The nanobody covered a patch of an ATP-grasp domain-containing protein from unclassified Candidatus Bathyarchaeota, where two helices and a short strand present hydrophobic side chains among acidic ones. All structures and outcomes here came from computer prediction, not from an assay.

Target: MDILYRLQRLGLYVINPPEAIEHCVDKYDLLAILEDNGIPVPCTAVTENVDEALKAFNELGEDVIVKPIFGSRGIGSTRLKDPEIASTISRAITFYHGVIYLQEFVHHGFSDIRAFVVGDRVVAAMRRVANSWKTNYSQGARPEPLRLDKSMEEMAIKSAKLIECKIAGVDILESPRGPLVVEVNSQPGWRGLQSVTRVNIADEIVDFVLSELKK

Starting nanobody: QVQLQESGGGLVQAGGSLRLSCAASERTFIFHAMGWFRQAPGREREFLAQIRWSTGITYYAESVKDRTTISRDNAKNTVYLEMNNLNADDTGIYFCAADIIIGRRGPDDMSYWGQGTQVTVSS

Modelled complex:
Amino acid sequence: MDILYRLQRLGLYVINPPEAIEHCVDKYDLLAILEDNGIPVPCTAVTENVDEALKAFNELGEDVIVKPIFGSRGIGSTRLKDPEIASTISRAITFYHGVIYLQEFVHHGFSDIRAFVVGDRVVAAMRRVANSWKTNYSQGARPEPLRLDKSMEEMAIKSAKLIECKIAGVDILESPRGPLVVEVNSQPGWRGLQSVTRVNIADEIVDFVLSELKK
Amino acid sequence: QVQLQESGGGLVQAGGSLRLSCAASERTFIFHAMGWFRQAPGREREFLAQIRWSTGITYYAESVKDRTTISRDNAKNTVYLEMNNLNADDTGIYFCAADIIIGRRGPDDMSYWGQGTQVTVSS
Repeated sequence: MDILYRLQRLGLYVINPPEAIEHCVDKYDLLAILEDNGIPVPCTAVTENVDEALKAFNELGEDVIVKPIFGSRGIGSTRLKDPEIASTISRAITFYHGVIYLQEFVHHGFSDIRAFVVGDRVVAAMRRVANSWKTNYSQGARPEPLRLDKSMEEMAIKSAKLIECKIAGVDILESPRGPLVVEVNSQPGWRGLQSVTRVNIADEIVDFVLSELKK
Repeated sequence: QVQLQESGGGLVQAGGSLRLSCAASERTFIFHAMGWFRQAPGREREFLAQIRWSTGITYYAESVKDRTTISRDNAKNTVYLEMNNLNADDTGIYFCAADIIIGRRGPDDMSYWGQGTQVTVSS
């Protein structure tokens, strides 16, 4: 990792307050804040109780994603459609004092959207296209350039602001009922996005950090 | 299974106030929201108030918002409803409900329902 890259990452840590980082890593807290403020999110339940997990599995339509509560890049996420498997996994998680995180499976056509927010602007966006429902870049998804419409751009900016992130990666699923925000990353990478935009994302970050330091 | 137990119903004088409570049988950190509904005889059940468990944000039906308060006590695993200036139209069965799903949109999309408690307003 070169020195310039290290300095850019230090700028991210300085600009985003600790509270925003904490909101972004606690995925349940993130979704609750967004939904409470009118941002559509995938239907989600979190529990330490097996019976409540099975009830949630049923209420979510018996087609869910079990997610690790801390994590990214789709690692450790599993699609479940069988109530016996859902029960077994729930018991295993609670046996090790874990938290069961269930989210509806969104029929998104094997793609999602990453919007990169710097301050009050989306500086670049991409669609990530995959061979499966896991669509993040680290899982082999192919980035495609994307220009967001106004409403989705405003949704991404509002989501970052509600979480108090000044620099964020906002992940959006297109669904039959409209766009859903699934994640706000306070420490976003931009390698995949940089490959499909002419915008120098590193320069946008540095310029924003310098402008905030002059305030 | 989570069970919700309402209490505090009964006969109330017109112009008076009611205070209902609802205790959950399980820890509620996993609840997205808890709320109160009521059903007058011959009427459909109506939404009154909701509180978001993690954030504490409250929502009220427009018809009752000026005289109604919902609150929670995390230590007692309990949600409360206070309603002032009661009249005969407030007579009905009051239900506690809980939702375990973030992101649901329907007003009656609740995961658990209490058995209800009768409130009767007399003149």

Numbering runs sequentially along each chain, without an antibody scheme. Mutations are always in the binder, and the baseline is the best design so far.

## Candidate 1: S54A+Y59I+I101M

In CDR2, S54 grazed target A32 and Y59 grazed target D36, while I101 in CDR3 lay against target C43, A56 and L60. The binder with these mutations was predicted to be comparable to the baseline. M101 kept those partners and reached target T44 and A45, A54 changed little, and I59 made no lasting contact. The hydrophobic patch apparently accommodated methionine, though it was not tested alone.

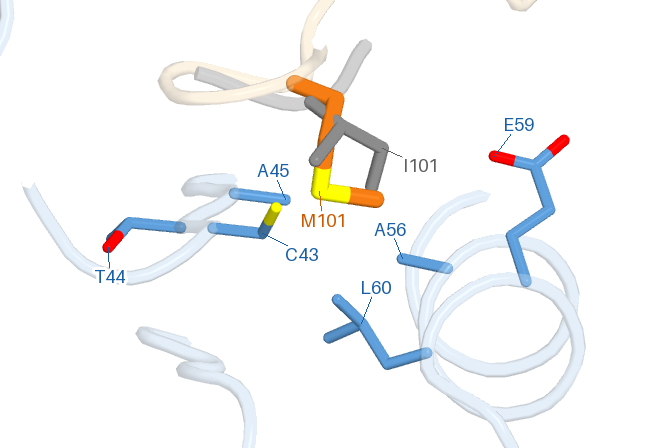
I101M with target C43, T44, A45, A56, E59 and L60, showing the old side chain in gray, the new one in orange and the target in blue. Dashes in these pictures mark polar contacts in a single prediction; some don't hold up in repeat predictions, and the text doesn't count them.

## Candidate 2: F31M

F31 in CDR1 only brushed target Y28 and E52. Binding with methionine there was computed to be indistinguishable from the baseline. M31 still skimmed target Y28, and new hydrogen bonds from binder T28 may have offset small losses elsewhere.

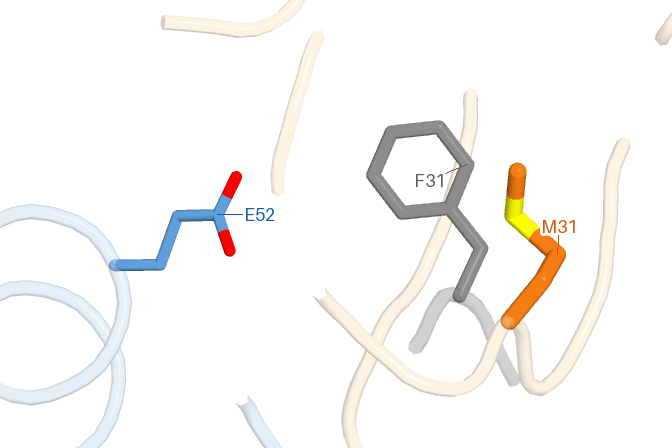
F31M beside target E52.

## Candidate 3: G103M

G103 in CDR3 made slight contact with target E35, V41 and C43. The variant's predicted affinity sank below the baseline. M103 rested on target C43, but binder I100 lost target A56 and binder I57 lost target D36. A side chain in place of glycine may have disturbed the loop's seating.

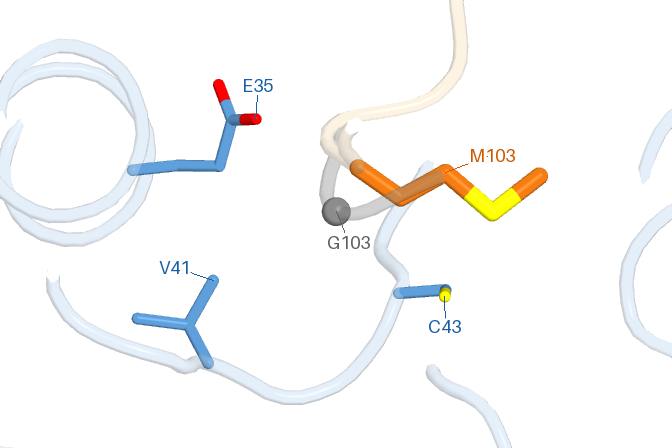
G103M with target E35, V41 and C43.

## Candidate 4: F31L+I57F+G103F

F31 and G103 touched the target only lightly, and I57 in CDR2 leaned on target D36. Together these mutations gave a poorer predicted binder than the baseline. L31 met target V46, F57 stayed on target D36, and F103 spread over target L31, A32, E35, V41 and T44. However, the pose shifted and binder I102 lost target L31. The ring may have competed for its neighbour's site, although the other mutations could share the blame.

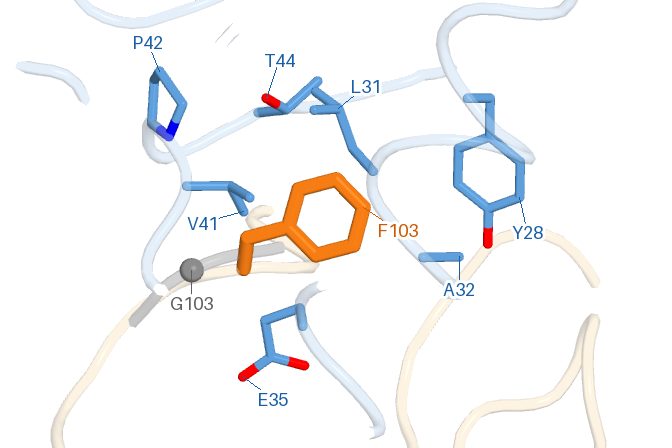
G103F with target Y28, L31, A32, E35, V41, P42 and T44.

## Candidate 5: I30T+R52I+S111R

I30 in CDR1 covered target V46 and T47, and R52 in CDR2 formed salt bridges with target E35 and D36. S111 in CDR3 hydrogen-bonded to target K55 and E59. With all three replaced, the complex was predicted to be far less stable. No reliable pose emerged. Removing the charge that matched the acidic pair was a plausible cause, but it was not isolated.

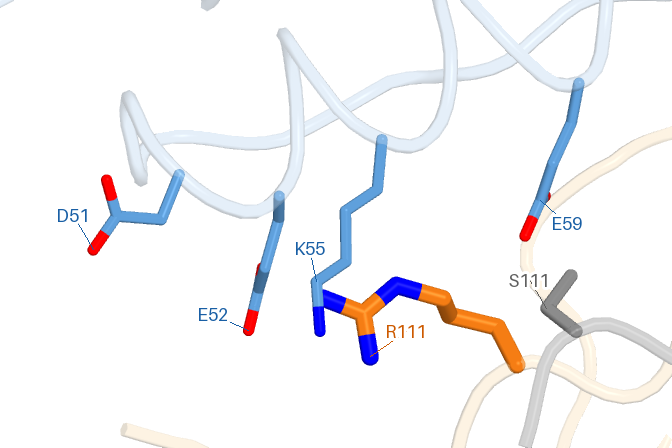
S111R with target D51, E52, K55 and E59.

## Candidate 6: T55R

T55 in CDR2 hydrogen-bonded to target D36. The binder with arginine there was modelled as comparable to the baseline. R55 gave up that bond and lay against target I33, while the binder's G103 backbone bonded to target E35. The added charge found no salt bridge, which may be why it brought no benefit.

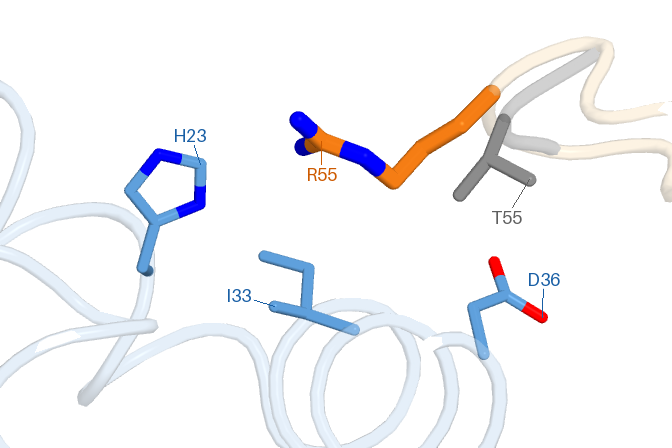
T55R with target H23, I33 and D36.

## Candidate 7: I30S

I30 sat against V46 and T47 on the target strand. With serine, predicted binding was indistinguishable from the baseline. S30 held no consistent contact, suggesting that isoleucine's packing had contributed little.

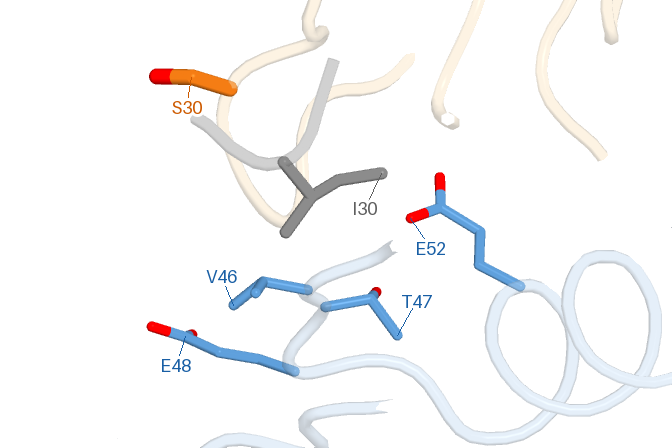
I30S with target V46, T47, E48 and E52.

## Candidate 8: S54K+I57V+I102M

S54 grazed target A32, and I57 leaned on target D36. I102 in CDR3 nestled among target Y28, L31, A32 and E35, with a backbone-to-backbone hydrogen bond to target T44. The variant's predicted affinity rose above the baseline.

M102 preserved all of this and also packed against target T44, K54 reached target D29, and V57 stayed on target D36. Flexible methionine may have fitted the hollow better, and lysine may have suited the acidic surroundings, but neither could be credited alone. All three mutations were carried forward as the new baseline.

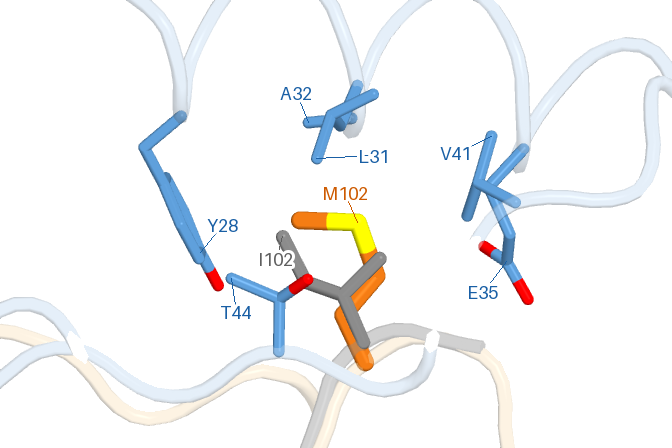
I102M with target Y28, L31, A32, E35, V41 and T44.

## Candidate 9: I30M+I100N+I101S

I30 now touched target Y28 and V46. In CDR3, I100 lay on target K55 and A56, and I101 on target C43, A56, E59 and L60. The result was a far poorer predicted binder than the baseline.

M30 spread along the target strand, N100 hydrogen-bonded to target Y28 and V46, and S101 touched only target A45. The new bonds probably could not repay the lost hydrophobic cover over target A56 and L60, since polar groups must shed water to form them.

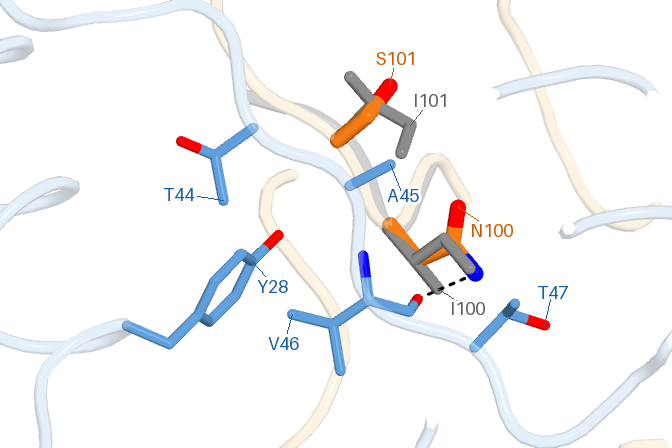
I100N and I101S with target Y28, T44, A45, V46 and T47, the old binder overlaid on the new pose.

## Candidate 10: R52Y+R104L+R105L

R52 paired with target E35 and D36. In CDR3, R104 formed a salt bridge with target E59 and R105 grazed target P40. These substitutions made the modelled complex far less stable, and no trustworthy pose was found. Stripping positive charge from a binder facing an acidic surface was the likely problem, though each arginine's share was unresolved.

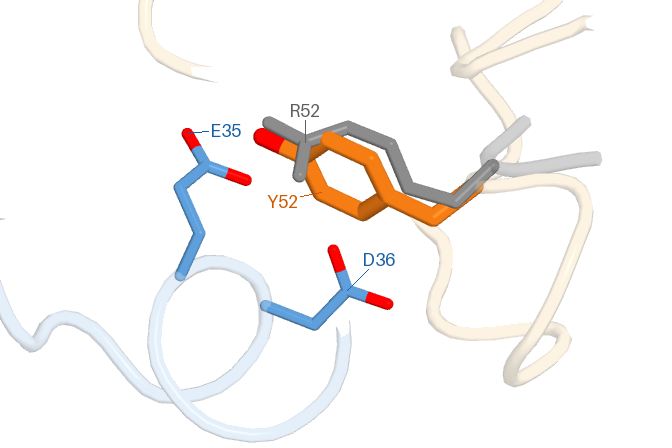
R52Y with target E35 and D36.

## Candidate 11: F29L

F29 in CDR1 rested on target E48. The binder with leucine was predicted to match the baseline. L29 settled on target E52 instead, apparently an even trade.

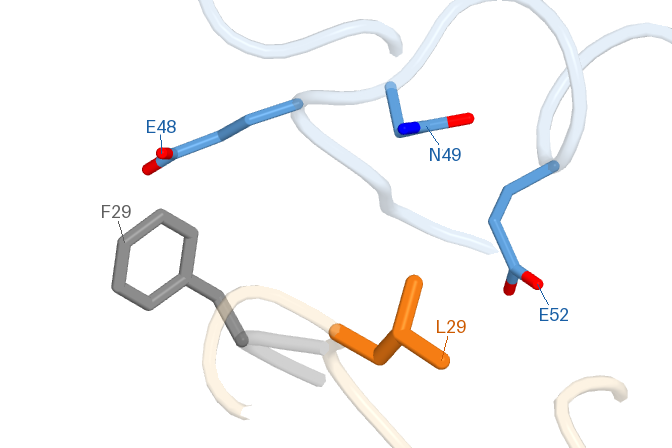
F29L with target E48, N49 and E52.

## Candidate 12: F29Y+R52K+Y112H

F29 touched target E48, R52 bridged target E35 and D36, and Y112 in CDR3 lay against target K55. This combination was computed to bind more loosely than the baseline. K52 kept the salt bridges, H112 added a hydrogen bond to target E52, and Y29 only skimmed target V46 and E48. These contacts did not clearly explain the decline.

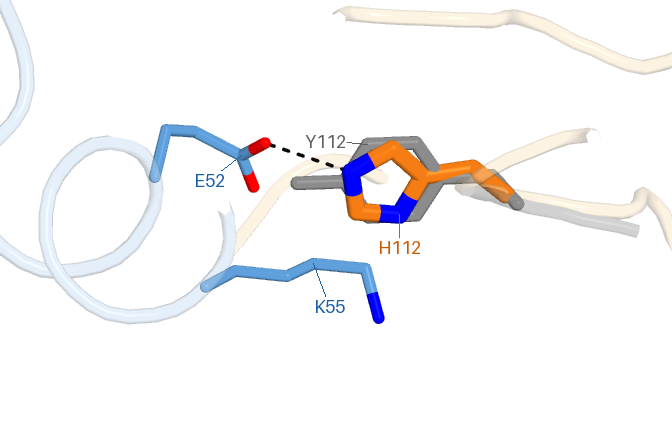
Y112H with target E52 and K55.

## Candidate 13: R52F

Here R52, the partner of target E35 and D36, was changed alone. The variant's predicted affinity fell below the baseline. F52 lay against target D36, but a neutral ring cannot form salt bridges. This isolated the arginine's value and suggested that its loss had contributed in candidates 5 and 10.

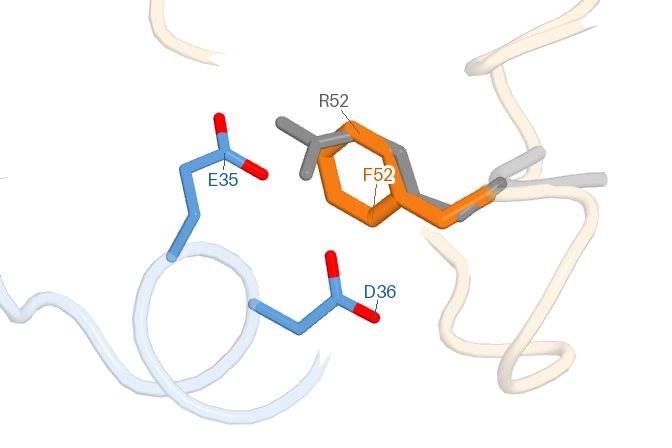
R52F with target E35 and D36.

## Candidate 14: I30M+V57F+S111G

I30 contacted target Y28 and V46, V57 touched target D36, and S111 bonded to target K55 and E59. The mutations gave a poorer predicted binder than the baseline. M30 made only glancing contact, F57 remained on target D36, and G111 kept the backbone bond to target K55 but lost the bond to target E59. Binder I100 also slid off target K55 and A56, so a less well seated CDR3 may have been responsible.

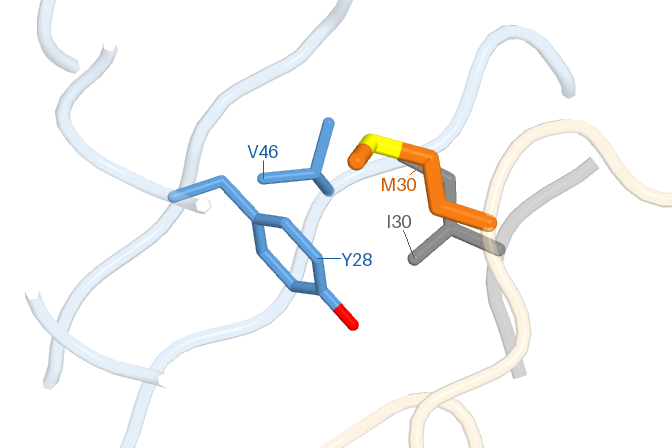
I30M with target Y28 and V46.

## Candidate 15: I30S

In this baseline, I30 lay against target Y28 and V46. With serine, the complex was predicted to be more stable. S30 touched target T47 and hydrogen-bonded to target E52, while binder F29 gained target V46 and V99, and binder H32 bonded to target E35 again.

The small polar residue may have let CDR1 settle closer. The same mutation had been neutral in candidate 7, so its benefit seemed to depend on the candidate 8 background. It was kept.

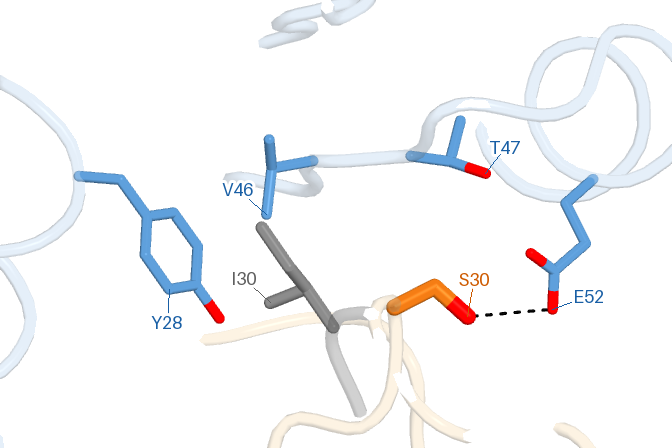
I30S with target Y28, V46, T47 and E52.

## What the target wants from a binder

The best design carried I30S+S54K+I57V+I102M. It was predicted to bind far better than the starting nanobody, with a confidently modelled interface.

Final nanobody: QVQLQESGGGLVQAGGSLRLSCAASERTFSFHAMGWFRQAPGREREFLAQIRWKTGVTYYAESVKDRTTISRDNAKNTVYLEMNNLNADDTGIYFCAADIIMGRRGPDDMSYWGQGTQVTVSS

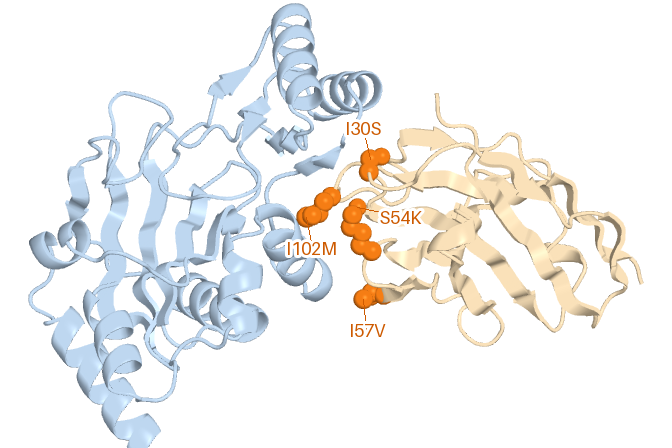
The final complex, with the target pale blue, the binder pale orange and side chains that differ from the start as orange spheres.

The predictions favored a hydrophobic CDR3 core: binder I100 and I101 over the helix bearing target A56, and M102 among target Y28, L31 and A32, its backbone bonded to target T44. Around that core, they favored binder R52 facing target E35 and D36, and probably binder R104 and S111 facing target E59. In the final background, CDR1 did best with serine at position 30, able to reach target E52.

The predictions argued against bulk at binder position 103, neutral replacements for R52 and, less cleanly, polar residues at 100 and 101. Single substitutions at binder 29, 31 and 55 made little difference, and extra contacts were no guarantee of gain when they displaced existing ones.